# Edits to a minibinder against a Comamonas DUF1877 family protein

Target, a DUF1877 family protein from Comamonas (possibly one domain of it): MSVQGLFYALPRHGLRALLVEPSGIDDYLQRHAEQGGPLAMLDQGSWWQQDMQRLSEIEAGVAVDGTLAQHCWAWPADLVTDSAQGLSAITATQLVQRMHAWQKAQDGMPPDIDALRYWVRRQAALRSFWQAAAQRRDAVLLYVV

Starting binder, 63 residues: MRTAYVIVKRGGRLVFAIRVRNFNRAKRREALRTIRRLRRRGYEAYYDMSDEGERLFLEYLRM

## The site

The site on the target combined a helix carrying R16, L19 and V20, a strand running from V62 to V64, and a stretch from W73 to L79. Acidic residues, including E21, E59, D65 and D78, lay around its hydrophobic side chains. The starting binder met this surface mainly with its second strand and its two helices.

All structures and effects on binding described here were computed rather than measured, and they may be mistaken. Each mutant was made from the baseline, meaning the best design up to that point, and compared with it. Edits always refer to binder residues.

## V15A

V15, on the binder's second strand, rested against target D78. Shortening it to alanine was predicted to diminish binding. The mutant could not be placed reliably on the target, so its contacts were unknown, but the loss of two methyl groups may have left this edge of the interface less well filled. The starting design remained the baseline.

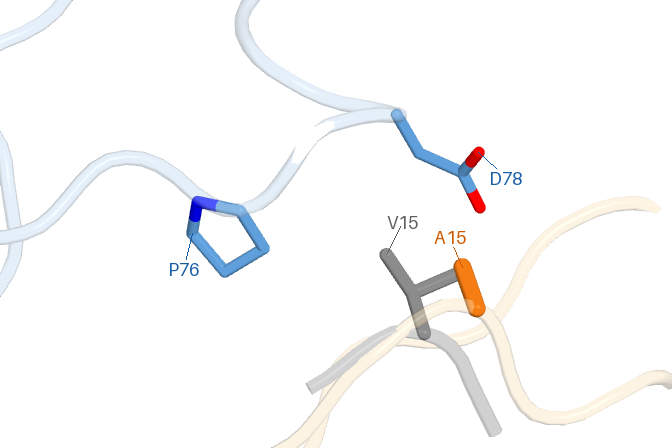
V15A beside target P76 and D78, with the old side chain in gray, the new one in orange and target residues in blue. In every panel, a dashed line is a polar contact in that particular model; the text goes by what most predictions agree on, which may be fewer bonds.

## L38D + F57Y

Binder L38, in the first helix, lay against target L79, while F57, in the second helix, only grazed target L19. Together, aspartate at 38 and tyrosine at 57 were predicted to diminish binding greatly, and the pair was dropped. No dependable model of the complex emerged. A carboxylate may have been unwelcome between hydrophobic residues and an acidic rim, although the added tyrosine hydroxyl could also have contributed.

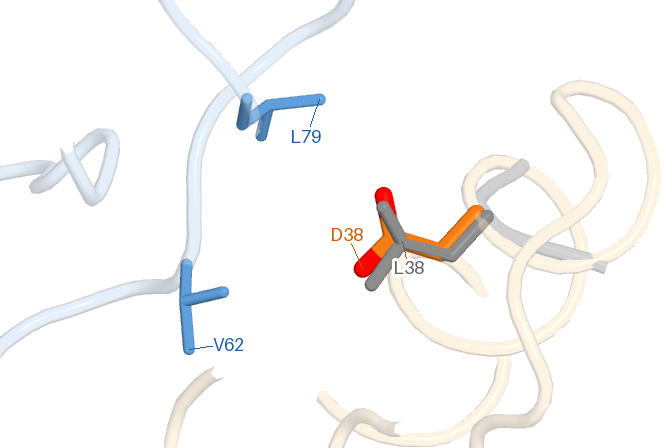
L38D, laid onto the baseline's pose, with target V62 and L79.

## E30W

E30, in the binder's first helix, touched target A63 and formed a hydrogen bond to target W73. Tryptophan here was predicted to diminish binding sharply, and the mutant's position on the target was uncertain. An indole is much bulkier than glutamate and cannot accept a hydrogen bond as a carboxylate does, so both fit and polar pairing probably suffered. E30 stayed.

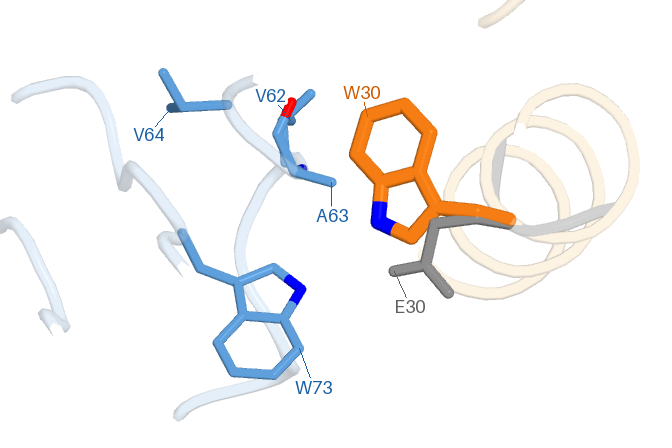
E30W, superimposed on the baseline's pose, with target V62, A63, V64 and W73.

## A17K

Binder A17, on the second strand, made only marginal contact with target L19. Its replacement by lysine was predicted to diminish binding by a wide margin and was not kept. No reliable complex was obtained, and so faint an original contact did not explain the result. The long, charged side chain might have disturbed the binder's own packing.

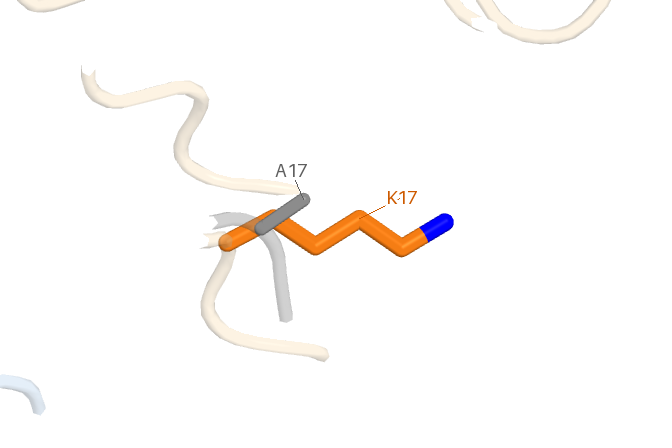
A17K, laid onto the baseline's pose, with no target residue near enough to be drawn.

## R37F

R37, in the binder's first helix, lay along target loop residues E59 and A60 and formed a salt bridge with E59. The phenylalanine edit was predicted to diminish binding strongly, leaving no trustworthy bound structure. A rigid, uncharged ring was probably a poor substitute for a flexible cation beside this acidic loop. The baseline kept its arginine.

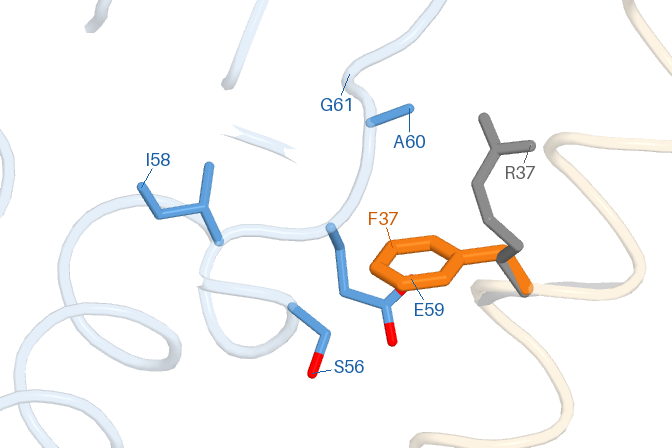
R37F, overlaid on the baseline's pose, with target S56, I58, E59, A60 and G61.

## T34S

Binder T34, in the first helix, sat against target V62. Serine, which keeps the hydroxyl but lacks the methyl group, was predicted to boost binding.

S34 formed a hydrogen bond to the backbone of target G61 in place of the V62 contact, and binder R37 lost its salt bridge with target E59. The smaller, unbranched side chain may have let the hydroxyl approach the target backbone more easily, enough to outweigh those losses. T34S was carried into the baseline.

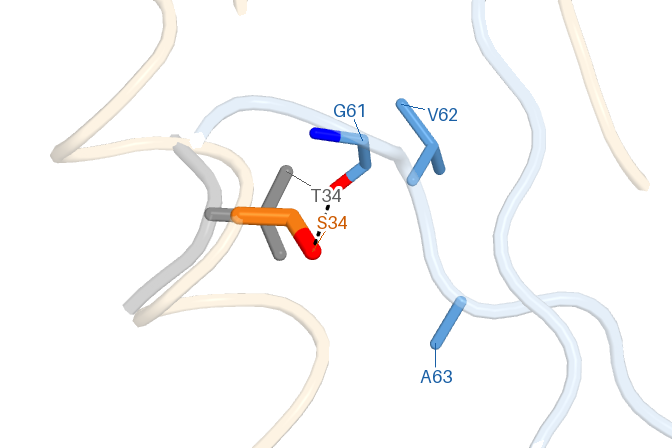
T34S with target G61, V62 and A63.

## L61F + M63Q

Near the binder's C terminus, L61 in the second helix touched target V20, and the backbone of M63 was hydrogen-bonded to target R16. Changing them to phenylalanine and glutamine was predicted to diminish binding substantially.

Both contacts survived, and binder R41 even gained hydrogen bonds to target S83 and the backbone of target S56. The contacts therefore did not account for the loss, and neither edit could be singled out. Both were discarded.

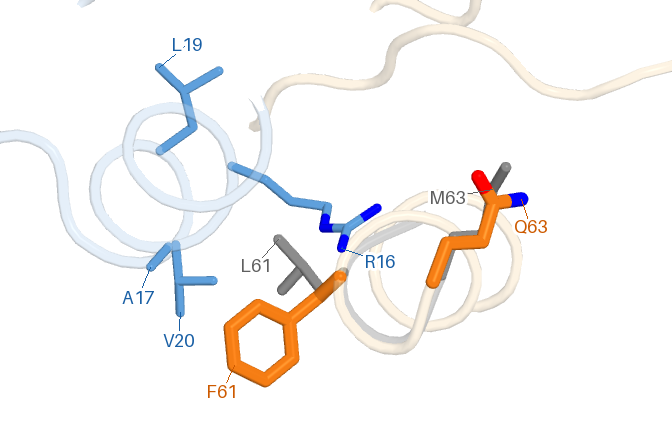
L61F + M63Q with target R16, A17, L19 and V20.

## I18V

I18, on the binder's second strand, was in contact with target L19 and V64. Trimming it by one carbon to valine was predicted to boost binding.

V18 settled against target V62 and V64, and nearby binder F16 gained a contact with target A74. Valine retains the hydrophobic, beta-branched character that suits a strand, and its smaller size may have allowed this strand to seat more closely. The baseline now carried T34S + I18V.

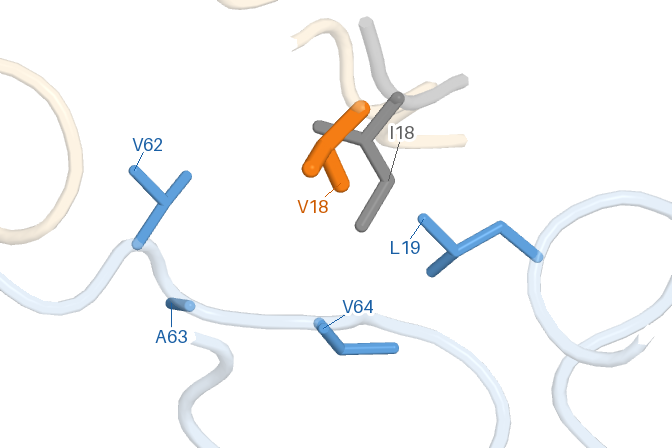
I18V with target L19, V62, A63 and V64.

## V18R

The binder's new V18, nestled against target V62 and V64, was changed to arginine. This was predicted to diminish binding severely, and the mutant had no well-defined placement. A long, charged side chain would probably be both crowded and poorly solvated among the target's valines. V18 was retained.

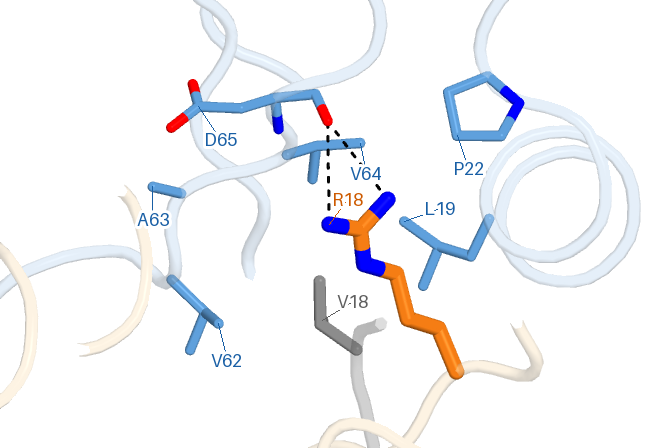
V18R with target L19, P22, V62, A63, V64 and D65.

## Y60M

Y60, in the binder's second helix, leaned on target R16. Methionine at this position was predicted to diminish binding greatly.

M60 still touched R16 and also reached target L19, but binder L61 lost a contact that it had been making with R16. A flat aromatic ring may have supported the arginine, and this end of the helix, better than a flexible thioether did. The edit was set aside.

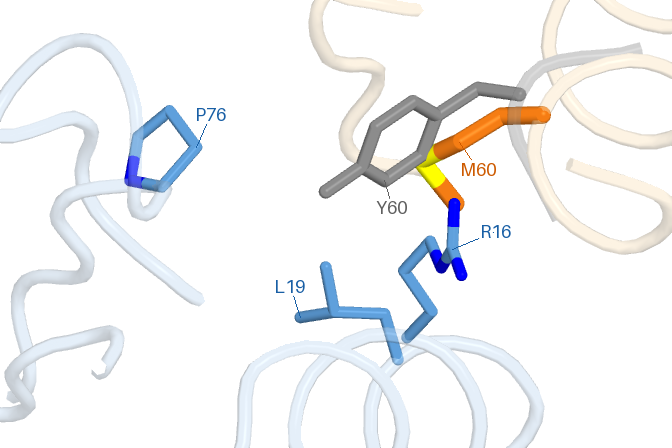
Y60M with target R16, L19 and P76.

## L38W

In this baseline, L38 of the binder's first helix touched both A60 and L79 of the target. Enlarging it to tryptophan was predicted to diminish binding markedly, so leucine stayed. The bound arrangement was too uncertain to read, but the broad, rigid ring probably did not fit between the target's loop and L79.

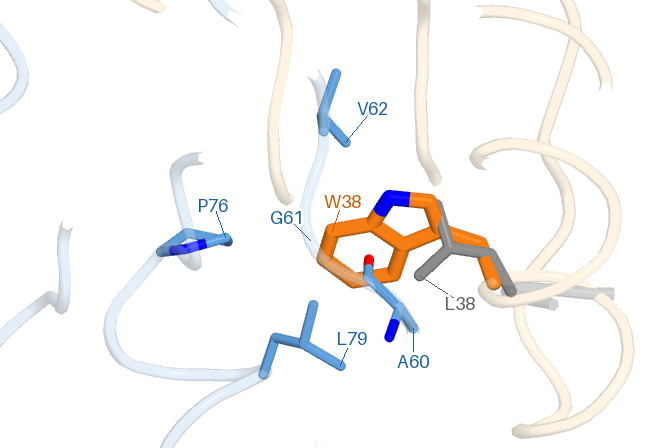
L38W, laid onto the baseline's pose, with target A60, G61, V62, P76 and L79.

## V18W

Tryptophan replaced binder V18, the strand residue facing target V62 and V64. The edit was predicted to diminish binding steeply and gave no credible complex. Hydrophobic character alone was apparently insufficient, since an indole likely needed more room than this patch offered. The baseline was unchanged.

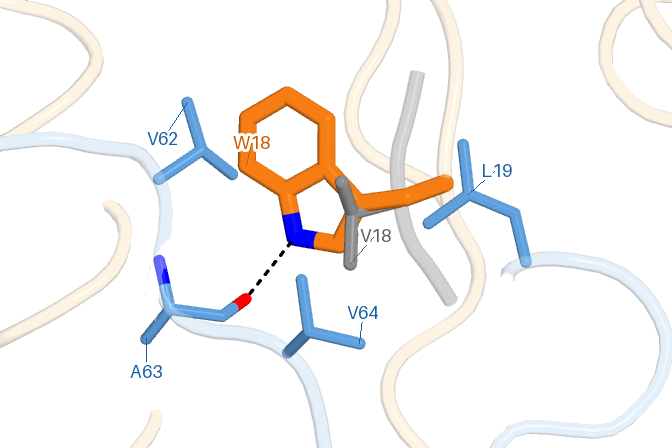
V18W with target L19, V62, A63 and V64.

## R10T + S34K

Binder R10, on the first strand, lightly brushed target D82, while S34 held the hydrogen bond to the backbone of target G61. Threonine at 10 with lysine at 34 was predicted to diminish binding heavily, and neither was kept. The new contacts could not be established. Lysine may have been too long for the space that serine occupied, though removing a positive charge near D82 could also have mattered.

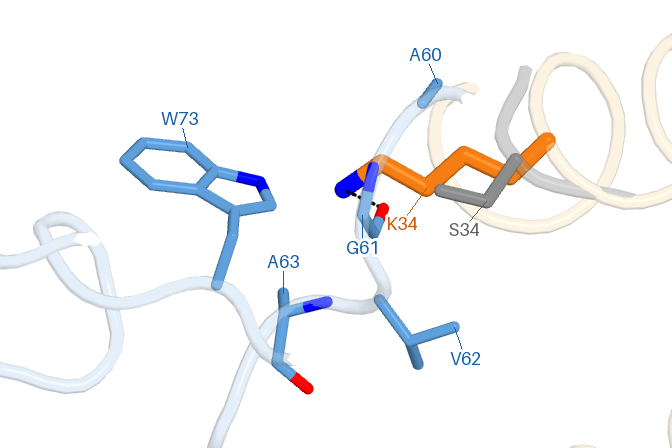
S34K with target A60, G61, V62, A63 and W73.

## S34H

Binder S34, the partner of the target G61 backbone, was next changed alone. Histidine was predicted to diminish binding greatly, and how the mutant would sit remained unresolved. Although histidine can form hydrogen bonds, its ring was probably too large to reproduce serine's close approach. The baseline kept S34.

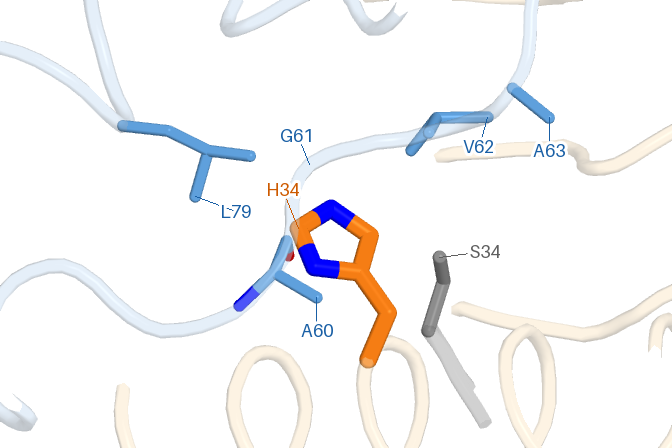
S34H with target A60, G61, V62, A63 and L79.

## V18Y

This mutant put tyrosine in place of binder V18, which contacted target V62 and V64. The substitution was predicted to diminish binding sharply and was dropped. There was no reliable complex to inspect, but the result agreed with those for arginine and tryptophan. With valine also preferred to isoleucine, position 18 appeared to have a tight size limit.

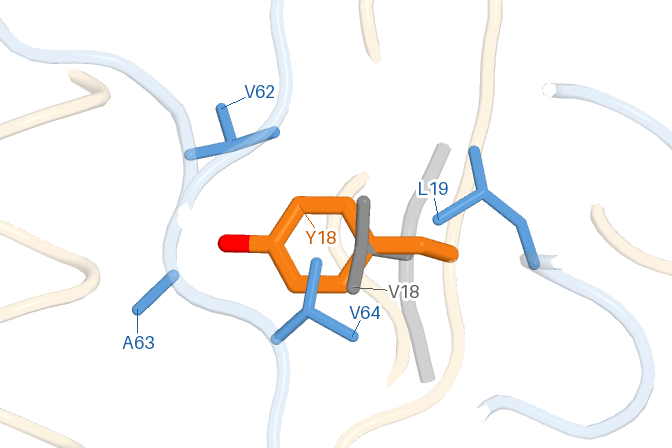
V18Y with target L19, V62, A63 and V64.

## S34A + Y60R

Alanine removed the hydroxyl through which binder S34 bonded to target G61, and arginine replaced binder Y60 next to target R16. The combination was predicted to diminish binding strongly and produced no convincing bound model. Losing the hydrogen bond and bringing two positive charges together were both plausible costs, but their shares could not be separated. Neither edit went forward.

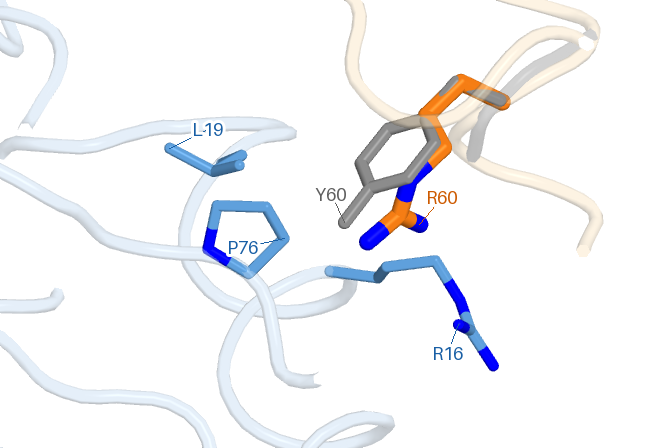
Y60R, superimposed on the baseline's pose, with target R16, L19 and P76.

## S34F

Phenylalanine was substituted for binder S34, where the first helix met the backbone of target G61. It was predicted to diminish binding drastically, with the mutant's placement again in doubt. The ring offered no hydroxyl and probably crowded the target, consistent with a need for a small side chain here. Serine remained.

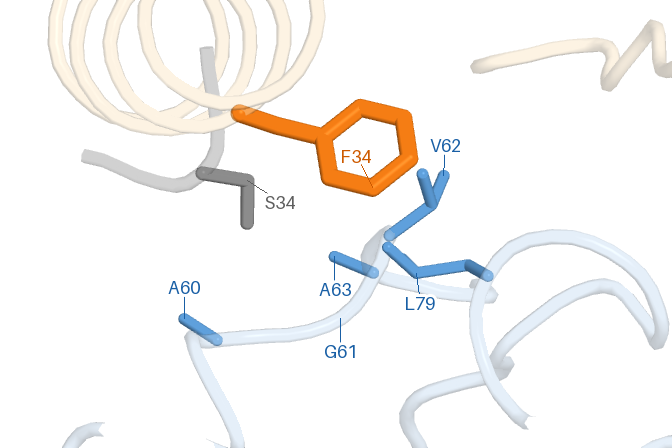
S34F with target A60, G61, V62, A63 and L79.

## L38K + L61V

Binder L38, in the first helix, touched target A60 and L79, and binder L61, in the second, touched target R16 and V20. Lysine at 38 with valine at 61 was predicted to boost binding.

K38 formed a salt bridge with target E59, donated a hydrogen bond to the backbone of A60 and lay against V62. V61 kept only the V20 contact. Lysine's slender chain may have preserved some hydrophobic packing while delivering a positive charge to the acidic loop, which neither aspartate nor tryptophan could do. Neither edit was tested alone, however, so the gain belonged to the pair. Both entered the baseline.

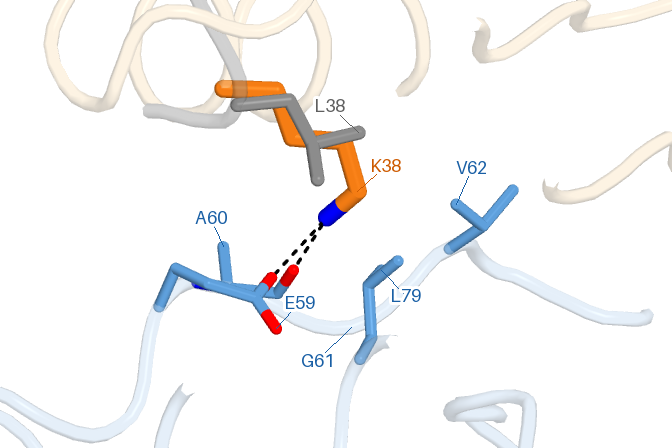
L38K with target E59, A60, G61, V62 and L79.

## I18V + T34S + L38K + L61V

The best design overall carried these four edits, which together were predicted to boost binding greatly over the start. Its interface was modelled with confidence.

Final binder: MRTAYVIVKRGGRLVFAVRVRNFNRAKRREALRSIRRKRRRGYEAYYDMSDEGERLFLEYVRM

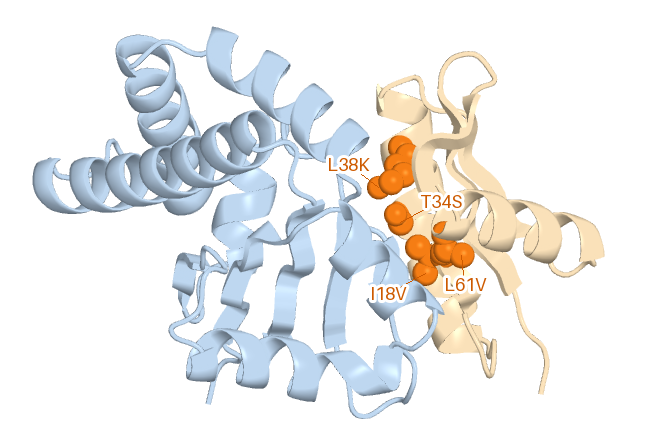
The whole final complex, with the target in pale blue, the binder in pale orange and the side chains changed by I18V + T34S + L38K + L61V as orange spheres.

## What this target wants from a binder

The predictions favored a closely fitted hydrophobic center on the binder's second strand. In the final model, binder F16 touched target L15, L19, V62, A74 and P76, while a compact valine at 18 met target L19, V62 and V64. At binder position 15, valine was preferred to alanine.

Along the binder's first helix, they favored polar partners of suitable size: glutamate at 30 for target W73, serine at 34 for the target G61 backbone, and arginine at 37 beside the acidic loop. Positive charges complemented the target's rim, with modelled salt bridges from binder K38, R10 and R13 to target E59, D82 and D78, respectively. Lysine at 38 was supported only in combination with valine at 61, which rested on target V20. Next to it, tyrosine at 60 was the preferred partner for target R16.

The predictions argued most clearly against bulk in close quarters: large side chains at binder positions 18 and 34, and aromatic replacements at 30, 37 and 38. Lysine at 17 and methionine at 60 were also disfavored. The only single edits predicted to boost binding each removed just one carbon while preserving the side chain's chemistry.